A leucine on a loop of bacterial thioredoxin, the small protein known for its disulfide chemistry, gives this binding site its character. Together with an isoleucine on the neighboring helix, it forms a greasy patch bordered by arginine and lysine side chains. The binder is a 92-residue helical miniprotein that meets the patch with its second and third helices. All structures and binding effects here are computed, and confirming them would take experiments.

The target sequence: MLELTKDNFEKEVTKSEGLVVVDFWSESCDRCLEIMPDVKELAENYSDSAKFAKLDIKGNRRLAIGQKVLGLPSIVFYKDGEKVEHLSGEDLEIEDIENTLNEMI

The starting binder: QRKRKLSARERRLFIELARSFERKYPGRVGETFKSIIEWLEEKHDITFRSVEKLLEILEDLIEEEDDDEDERALREFLRALKRLFELLKAQQ

Predicted complex (target, then binder):
């Protein structure tokens, strides 16, 4: 999965065409770490349909807040540079992410 | 308890607090307060746990902040936010 920072977010997400799925996480977010392997598997399975990326909010907290990521986990869907869906919460399941993804492809 | 949604009144109190800080501290740090206001306005299922996580994110942002004025503004906001959070939590 592509690693995002405040330095490449615009190029890779908000000025990118197509569907981009961003996994906002941190090392202190247990649920984020729990679901990360499943998100990586989704990324592989849907690589022809969407670009998956991850953003560690450590060192990028101002960027995350600017995207209204004020709780983790957060999985945010962008289409043609526009935020179109935001899934969040400790009860977030991989099935929720996959279902949302399938609605957009 | 922490999974209880904020009432409309409680959410408005948090919005008004964030707006007072946006007005007092324009510029780069003001964009942070604006994003918090927008989050409070747009997300309909904000809970006390959601606000608790916001407090944690703000604590971590303060540790990352290099600008003395922005750090001071964020610390003032965090203190005020904690007071409001504790007051509303105590009213449950």
């Amino acid at each position: 999965m592509l690693e995002l920072t405040k330095d490449n977010f615009e190029k890779e997400v908000t000025k990118s065409e197509g569907l981009v799925v961003v996994d906002f996480w941190s090392e202190s977010c247990d649920r984020c770490l729990e679901i990360m392997p499943d998100v990586k598997e989704l990324a592989e399975n849907y690589s022809d349909s969407a670009k998956f990326a991850k953003l560690d909010i450590k060192g990028n907290r101002r960027l995350a807040i600017g995207q209204k990521v004020l709780g983790l986990p957060s999985i945010v869907f962008y289409k043609d540079g526009e935020k179109v869906e935001h899934l969040s919460g400790e009860d977030l399941e991989i099935e929720d992410i996959e279902n949302t993804l399938n609605e957009m492809i | 308890q922490r999974k209880r949604k904020l009432s409309a009144r409680e959410r408005r109190l948090f919005i008004e607090l964030a707006r007072s800080f946006e007005r007092k501290y324009p510029g780069r740090v003001g964009e942070t307060f604006k994003s918090i206001i927008e989050w409070l306005e747009e997300k309909h299922d904000i809970t006390f746990r959601s606000v608790e996580k916001l407090l944690e994110i703000l604590e971590d942002l303060i540790e990352e902040e290099d600008d003395d004025e922005d750090e001071r503004a964020l610390r003032e906001f965090l203190r005020a936010l904690k007071r409001l959070f504790e007051l509303l939590k105590a009213q449950q």

In the starting model, the binder's Thr32, Ser35, Trp39 and Ile57 cover the target's Ile65 and Leu70, while acidic side chains pair with the target's Arg61, Arg62 and Lys68. Every mutation is in the binder, and each variant is built on and compared with the incumbent, the best design so far.

The first variant puts glutamine in place of Arg28 and tyrosine in place of Asp60, and it comes out behind in the prediction. Arg28 lies against the target's Arg62, a meeting of like charges, while Asp60 forms a salt bridge with the target's Arg61. Losing that bridge may outweigh any relief from repulsion, but the variant's position is too uncertain to tell.

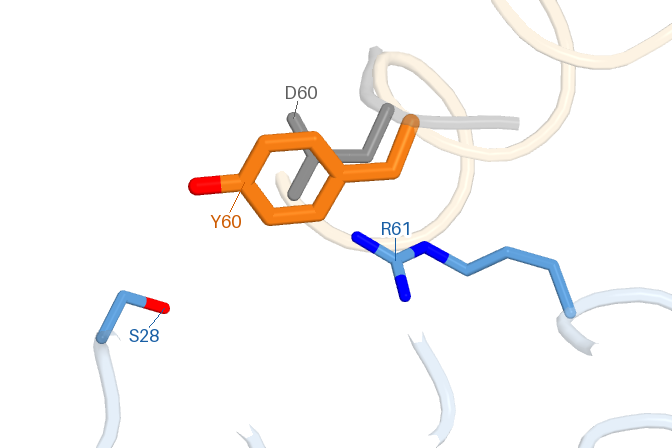
Tyrosine in place of Asp60 near the target's Ser28 and Arg61, with the old side chain gray, the new one orange and target residues blue. Dashes in these pictures mark polar contacts in a single prediction; the discussion ignores those that don't recur across predictions.

With aspartate in place of Glu38, tyrosine in place of Ile57 and glutamine in place of Glu65, predicted binding is reduced. The glutamates pair with the target's Lys68 and Arg62, and Ile57 rests on its Ile65 and Leu70. No reliable complex emerges. Shortening one acid, neutralizing another and crowding the greasy patch could each contribute.

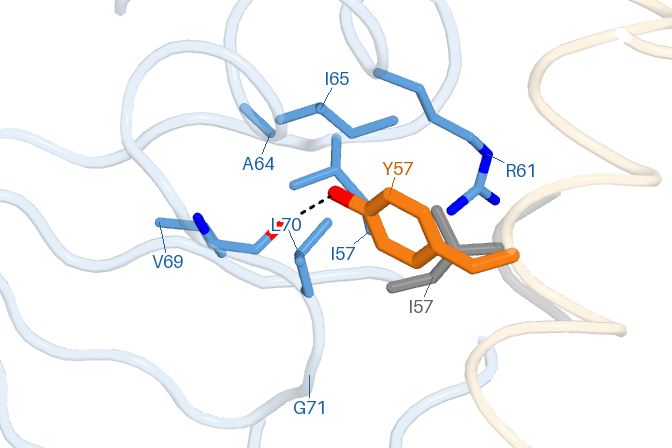
Tyrosine in place of Ile57, with the target's Ile57, Arg61, Ala64, Ile65 and Val69 through Gly71.

Glutamine in place of Ser35, with arginine in place of Lys43, also comes out behind in the prediction. Ser35 sits against the target's Ile65, whereas Lys43 only grazes its Ser88. Glutamine may need more room than the serine leaves, though the model cannot place this variant with confidence.

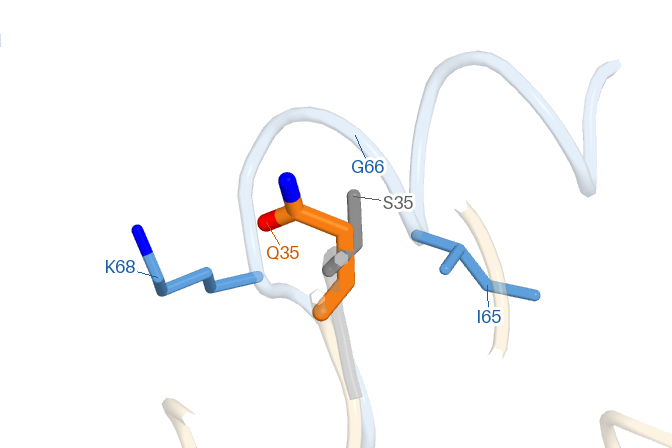
Glutamine in place of Ser35, beside the target's Ile65, Gly66 and Lys68.

Next come glutamine in place of Glu38 and alanine in place of Asp70, which reduce predicted binding. Glutamine keeps the length of Glu38 but lacks the charge that pairs with the target's Lys68, and Asp70 only brushes the target's Arg62. The docking is uncertain, but removing acids opposite a basic surface is a plausible cost.

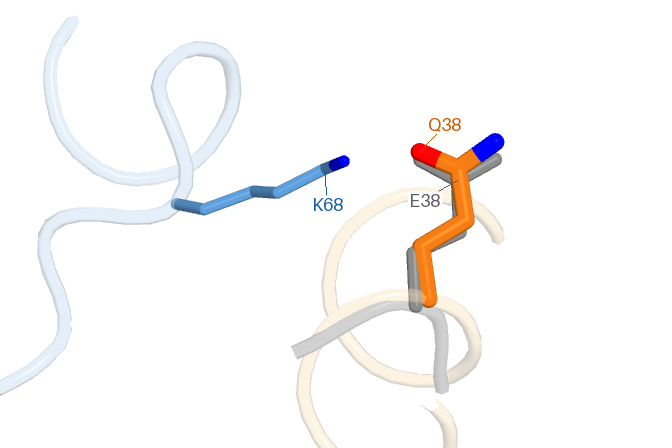
Glutamine in place of Glu38, with the target's Lys68.

Leucine in place of Val29, leucine in place of Ile36 and glutamate in place of Lys43 leave predicted binding essentially unchanged. Leu36 settles against the target's Ile65 and Leu70, which the isoleucine hardly reaches. Position 29 still skims the target's Arg62, and position 43 loses its faint contact. Closer packing brings no net gain here, so the starting design remains the incumbent.

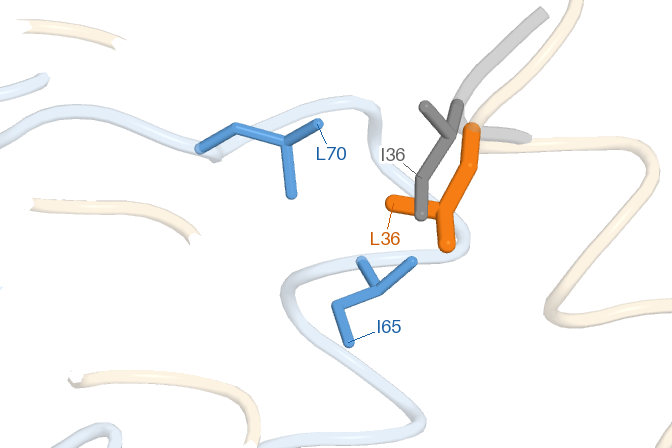
Leucine in place of Ile36, next to the target's Ile65 and Leu70.

A variant with serine in place of Arg28, tryptophan in place of Ile36 and glutamine in place of Glu38 comes out far behind in the prediction. It removes the arginine lying on the target's Arg62, neutralizes a partner of its Lys68 and adds a large ring beside the greasy patch. With no trustworthy structure, these effects cannot be separated.

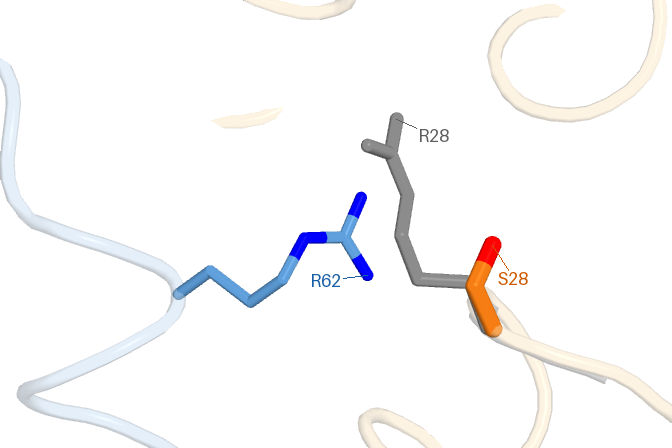
Serine in place of Arg28 near the target's Arg62, with the variant laid onto the incumbent's pose.

Predicted binding is reduced by aspartate in place of Glu38, tyrosine in place of Arg49 and proline in place of Glu65. Arg49 is only just within reach of the target's Glu90, while the glutamates form salt bridges to its Lys68 and Arg62. Aspartate may fall short of the lysine, and proline removes a charge while constraining the loop, but the new contacts are unresolved.

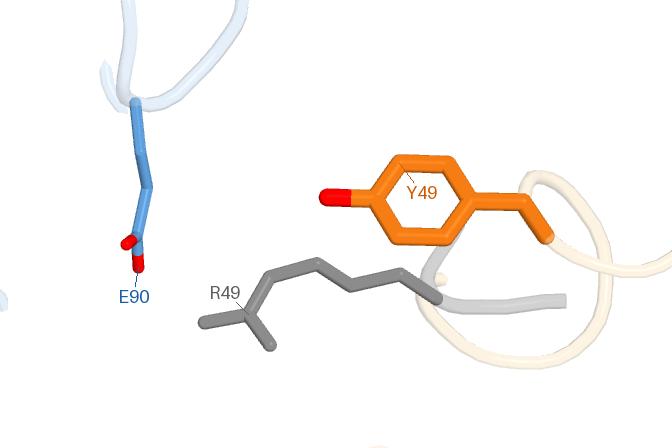
Tyrosine in place of Arg49, with the target's Glu90.

Leucine in place of Glu42 and arginine in place of Glu64 sharply reduce predicted binding. Glu42 pairs with the target's Lys68. Glu64 both pairs with the target's Arg61 and hydrogen bonds to the backbone of its Gly59. The variant finds no settled position, as might be expected when a positive charge replaces an acid facing an arginine.

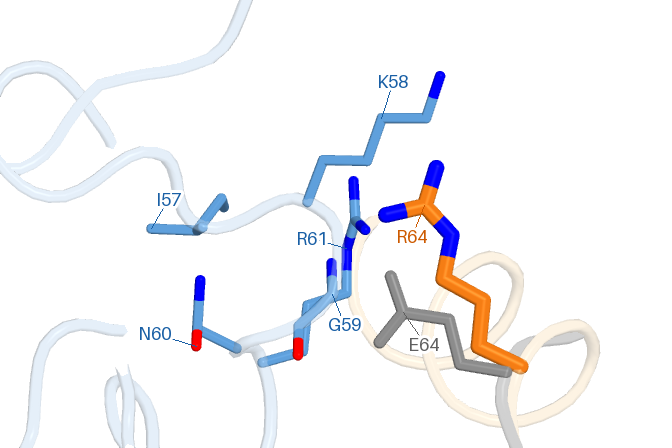
Arginine in place of Glu64 near the target's Ile57 through Arg61, overlaid on the incumbent's pose.

With isoleucine in place of Phe14 and valine in place of Ile57, the design comes out ahead in the prediction. Position 14 makes no lasting target contact either way. Valine keeps the packing on the target's Ile65 and Leu70, and the binder's Leu61 now reaches Ile65 too. The smaller side chain may let the helix sit closer, although position 14 could act through the fold. Both mutations pass into the new incumbent.

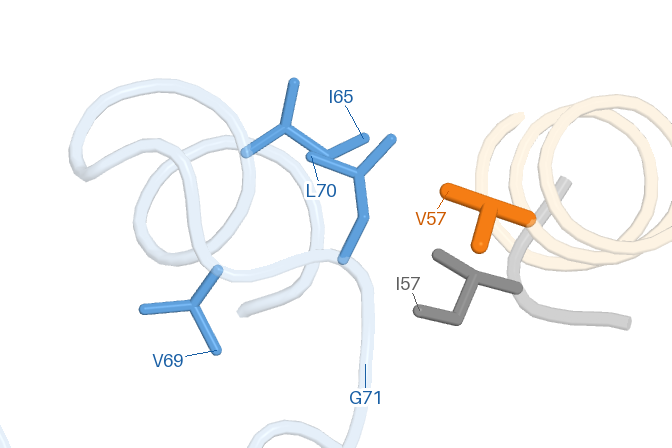
Valine in place of Ile57, with the target's Ile65, Val69, Leu70 and Gly71.

Valine in place of Glu42, alanine in place of Asp60 and leucine in place of Glu64 put the next variant far behind in the prediction. The original acids pair with the target's Lys68 and Arg61 and hydrogen bond to the backbone of its Gly59 and Arg61. Hydrocarbon side chains can do neither job, which may explain why no dependable complex appears.

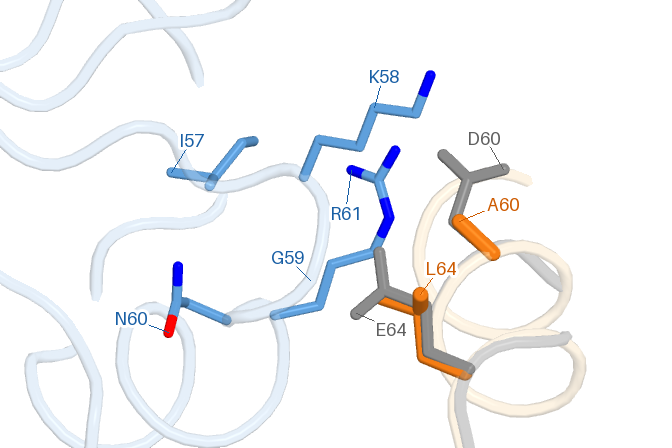
Leucine in place of Glu64 and alanine in place of Asp60 near the target's Ile57 through Arg61, overlaid on the incumbent's pose.

Alanine in place of Ser35 and glutamate in place of Ala80 reduce predicted binding. Alanine still touches the target's Ile65, and position 80 stays out of the interface. Elsewhere, the binder's Trp39 loses its packing on the target's Lys68, and Val57 slips off the target's Leu70. That suggests a shift in seating, which either mutation could cause.

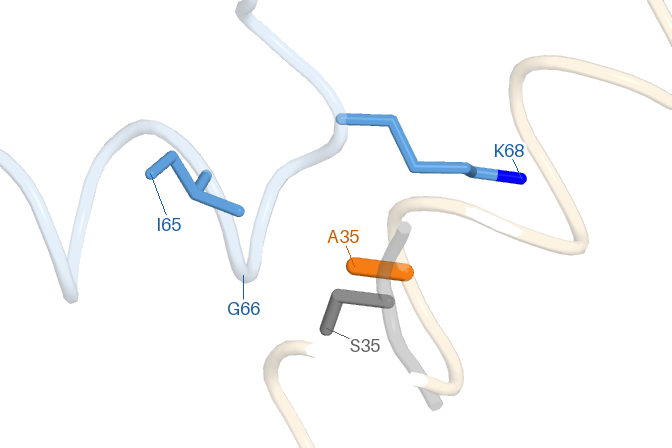
Alanine in place of Ser35, beside the target's Ile65, Gly66 and Lys68.

The combination of leucine in place of Ile36, phenylalanine in place of Glu38 and isoleucine in place of Glu42 comes out behind in the prediction. Leu36 again packs against the target's Ile65 and Leu70. Phe38 lies along the target's Lys68, which gains contact with the binder's Ser35 and loses it with Trp39, while Ile42 makes no stable contact. The lysine's salt bridges are gone, and nonpolar packing apparently does not replace them.

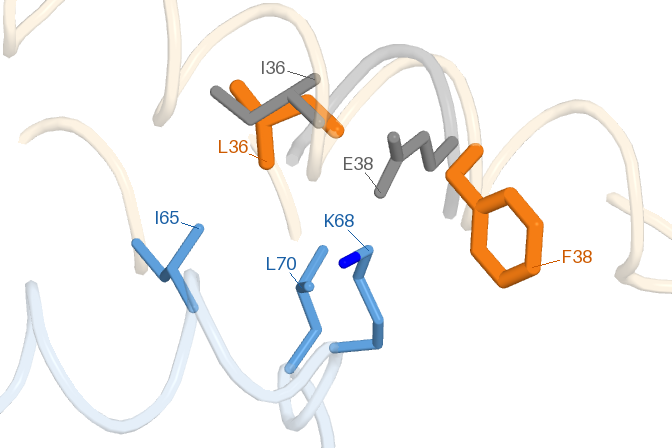
Phenylalanine in place of Glu38 and leucine in place of Ile36, with the target's Ile65, Lys68 and Leu70.

With aspartate in place of Thr32, arginine in place of Trp39 and glycine in place of Asp60, predicted binding is greatly improved. Asp32 forms a salt bridge with the target's Arg62, which threonine scarcely touches. Arg39 keeps tryptophan's packing on the target's Lys68 and Leu70, then reaches its His86 and hydrogen bonds to its Ser88. Arginine suits such a boundary, having a greasy stem and a polar tip.

The binder's Ile36 and Leu54 now cover the target's Leu70 as Val57 leaves it, and its Lys53 pairs with the target's Glu90. Gly60 gives up the bridge to the target's Arg61, so that pairing seems dispensable in this setting. The credit cannot be divided, and all three mutations are carried forward.

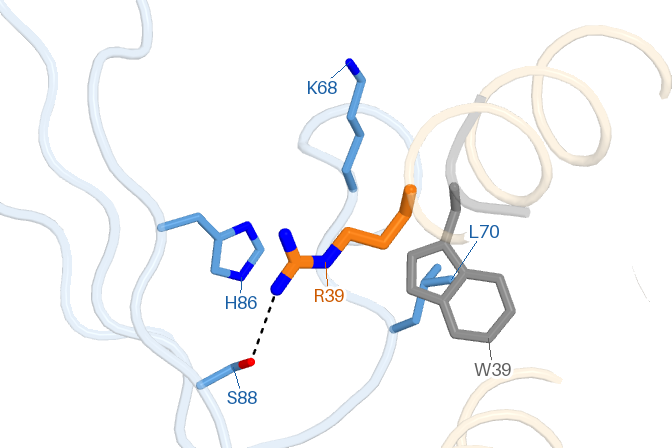
Arginine in place of Trp39, with the target's Lys68, Leu70, His86 and Ser88.

Asparagine in place of Asp32, threonine in place of Val57 and alanine in place of Glu65 send the design far behind in the prediction. Both acids pair with the target's Arg62, and Val57 touches its Ile65. Removing those charges and bringing a hydroxyl to a greasy contact are likely costs, though the model offers no firm arrangement to inspect.

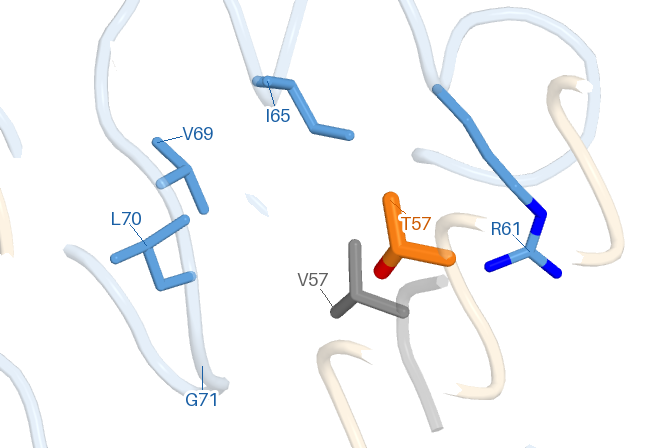
Threonine in place of Val57, with the target's Arg61, Ile65 and Val69 through Gly71.

Predicted binding is heavily reduced with alanine in place of Ser35, asparagine in place of Arg49 and lysine in place of Glu64. In the incumbent, Ser35 meets the target's Ile65, Arg49 pairs with its Glu90, and Glu64 holds its Arg61 and the adjacent backbone. The new placement is unclear, but lysine would repel that arginine and cannot accept the backbone's hydrogen bonds.

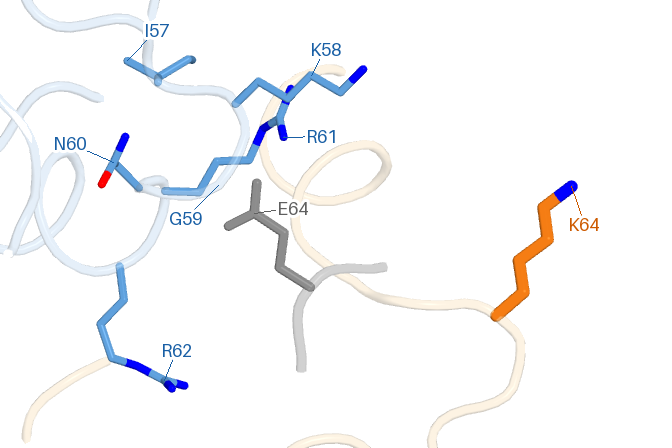
Lysine in place of Glu64 near the target's Ile57 through Arg62, overlaid on the incumbent's pose.

Asparagine in place of Gln1 and tyrosine in place of Leu61 come out far behind in the prediction. Position 1 stays clear of the target. Leu61 lies on the target's Arg61, Arg62 and Ile65, while tyrosine leaves Arg62, extends to the target's Ile57 and Ala64, and hydrogen bonds to its Val69 backbone. Meanwhile the binder's Glu64 loses a backbone hydrogen bond and Glu65 loses its salt bridge. The rigid ring may win its contacts by displacing more useful ones.

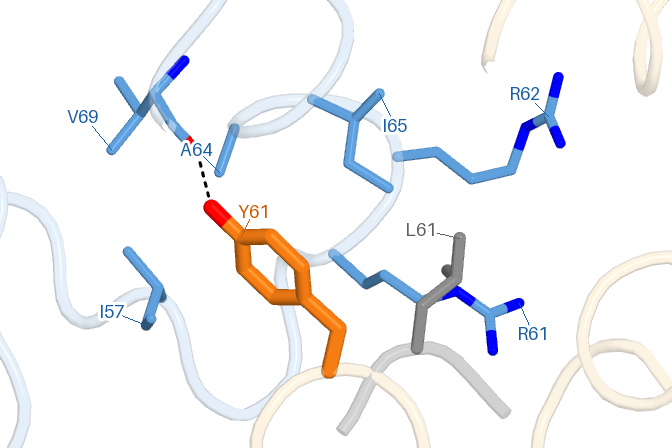
Tyrosine in place of Leu61, with the target's Ile57, Arg61, Arg62, Ala64, Ile65 and Val69.

Threonine in place of Ile36, leucine in place of Glu42 and isoleucine in place of Glu64 greatly reduce predicted binding. A polar group replaces packing on the target's Leu70, and nonpolar groups replace partners of its Lys68 and Arg61. Each looks like a chemical mismatch, though the complex is too poorly defined to show which matters most.

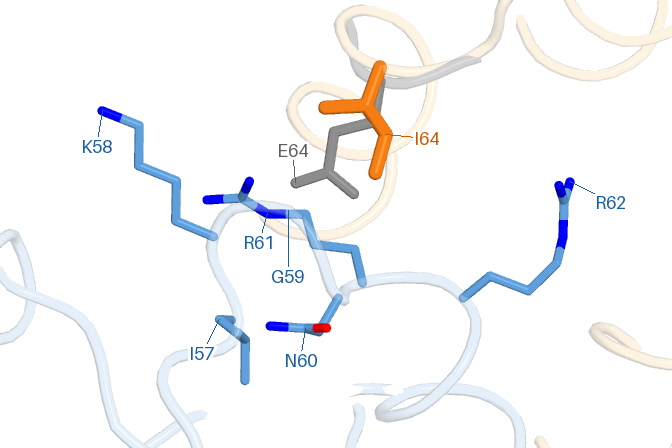
Isoleucine in place of Glu64 near the target's Ile57 through Arg62, overlaid on the incumbent's pose.

With glutamine in place of Lys53 and arginine in place of Leu61, predicted binding is improved. Gln53 trades the salt bridge to the target's Glu90 for packing on its Gly71 and a hydrogen bond to its Leu72 backbone. The binder's new arginine keeps leucine's contacts, probably helped by a flexible stem, despite the like charge of the target's Arg62. That target residue loses its bridge to the binder's Glu65 but gains one to Glu31 and a backbone hydrogen bond from Arg28. The binder's Glu64 adds a bond to the target's Asn60 backbone. Both mutations are kept, though their separate contributions are unknown.

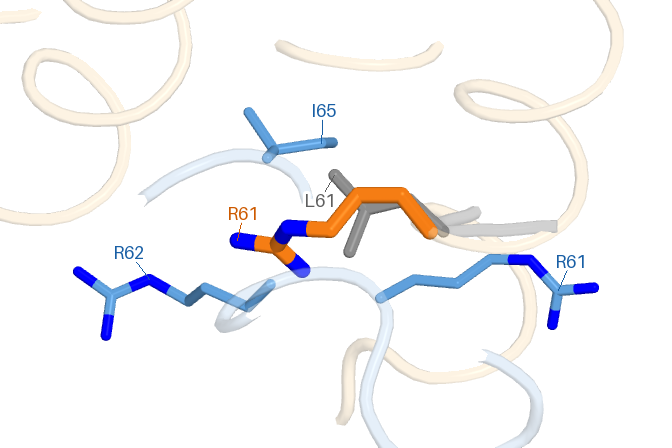
Arginine in place of Leu61, with the target's Arg61, Arg62 and Ile65.

This last incumbent is the best design overall, far ahead of the start in the prediction and with a confidently modelled interface. It carries Ile14, Asp32, Arg39, Gln53, Val57, Gly60 and Arg61.

Its sequence: QRKRKLSARERRLIIELARSFERKYPGRVGEDFKSIIERLEEKHDITFRSVEQLLEVLEGRIEEEDDDEDERALREFLRALKRLFELLKAQQ

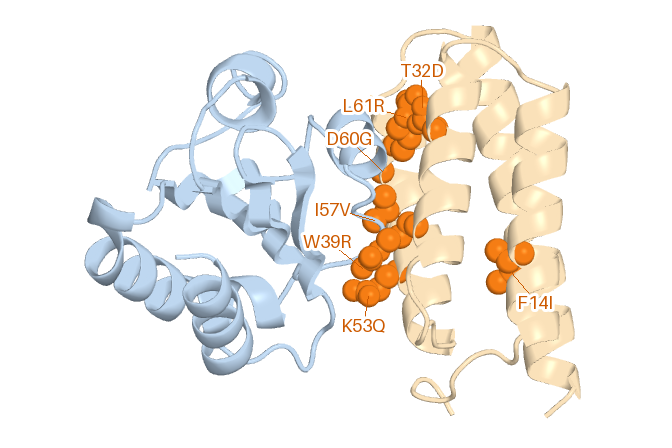
The final complex, with the target pale blue, the binder pale orange and side chains that differ from the start as orange spheres.

The predictions favor modest side chains over the target's Ile65 and Leu70: serine at binder position 35 and aliphatic residues at 36, 54 and 57. Around them they favor acids, at 31 and 32 for the target's Arg62, at 38 and 42 for its Lys68, and at 64 for its Arg61 and the nearby backbone. At the margins, they favor arginine at 39 reaching the target's Ser88, arginine at 49 facing its Glu90, glutamine at 53 meeting its Leu72 backbone, and a flexible side chain at 61.

They disfavor aromatic rings at 36, 57 and 61, threonine at 36 or 57, and replacing the glutamates at 38, 42 or 64. Every variant that alters Glu64 falls far behind in the prediction. Because the mutations come in groups, these preferences are inferences from combinations, and none is established for one position alone.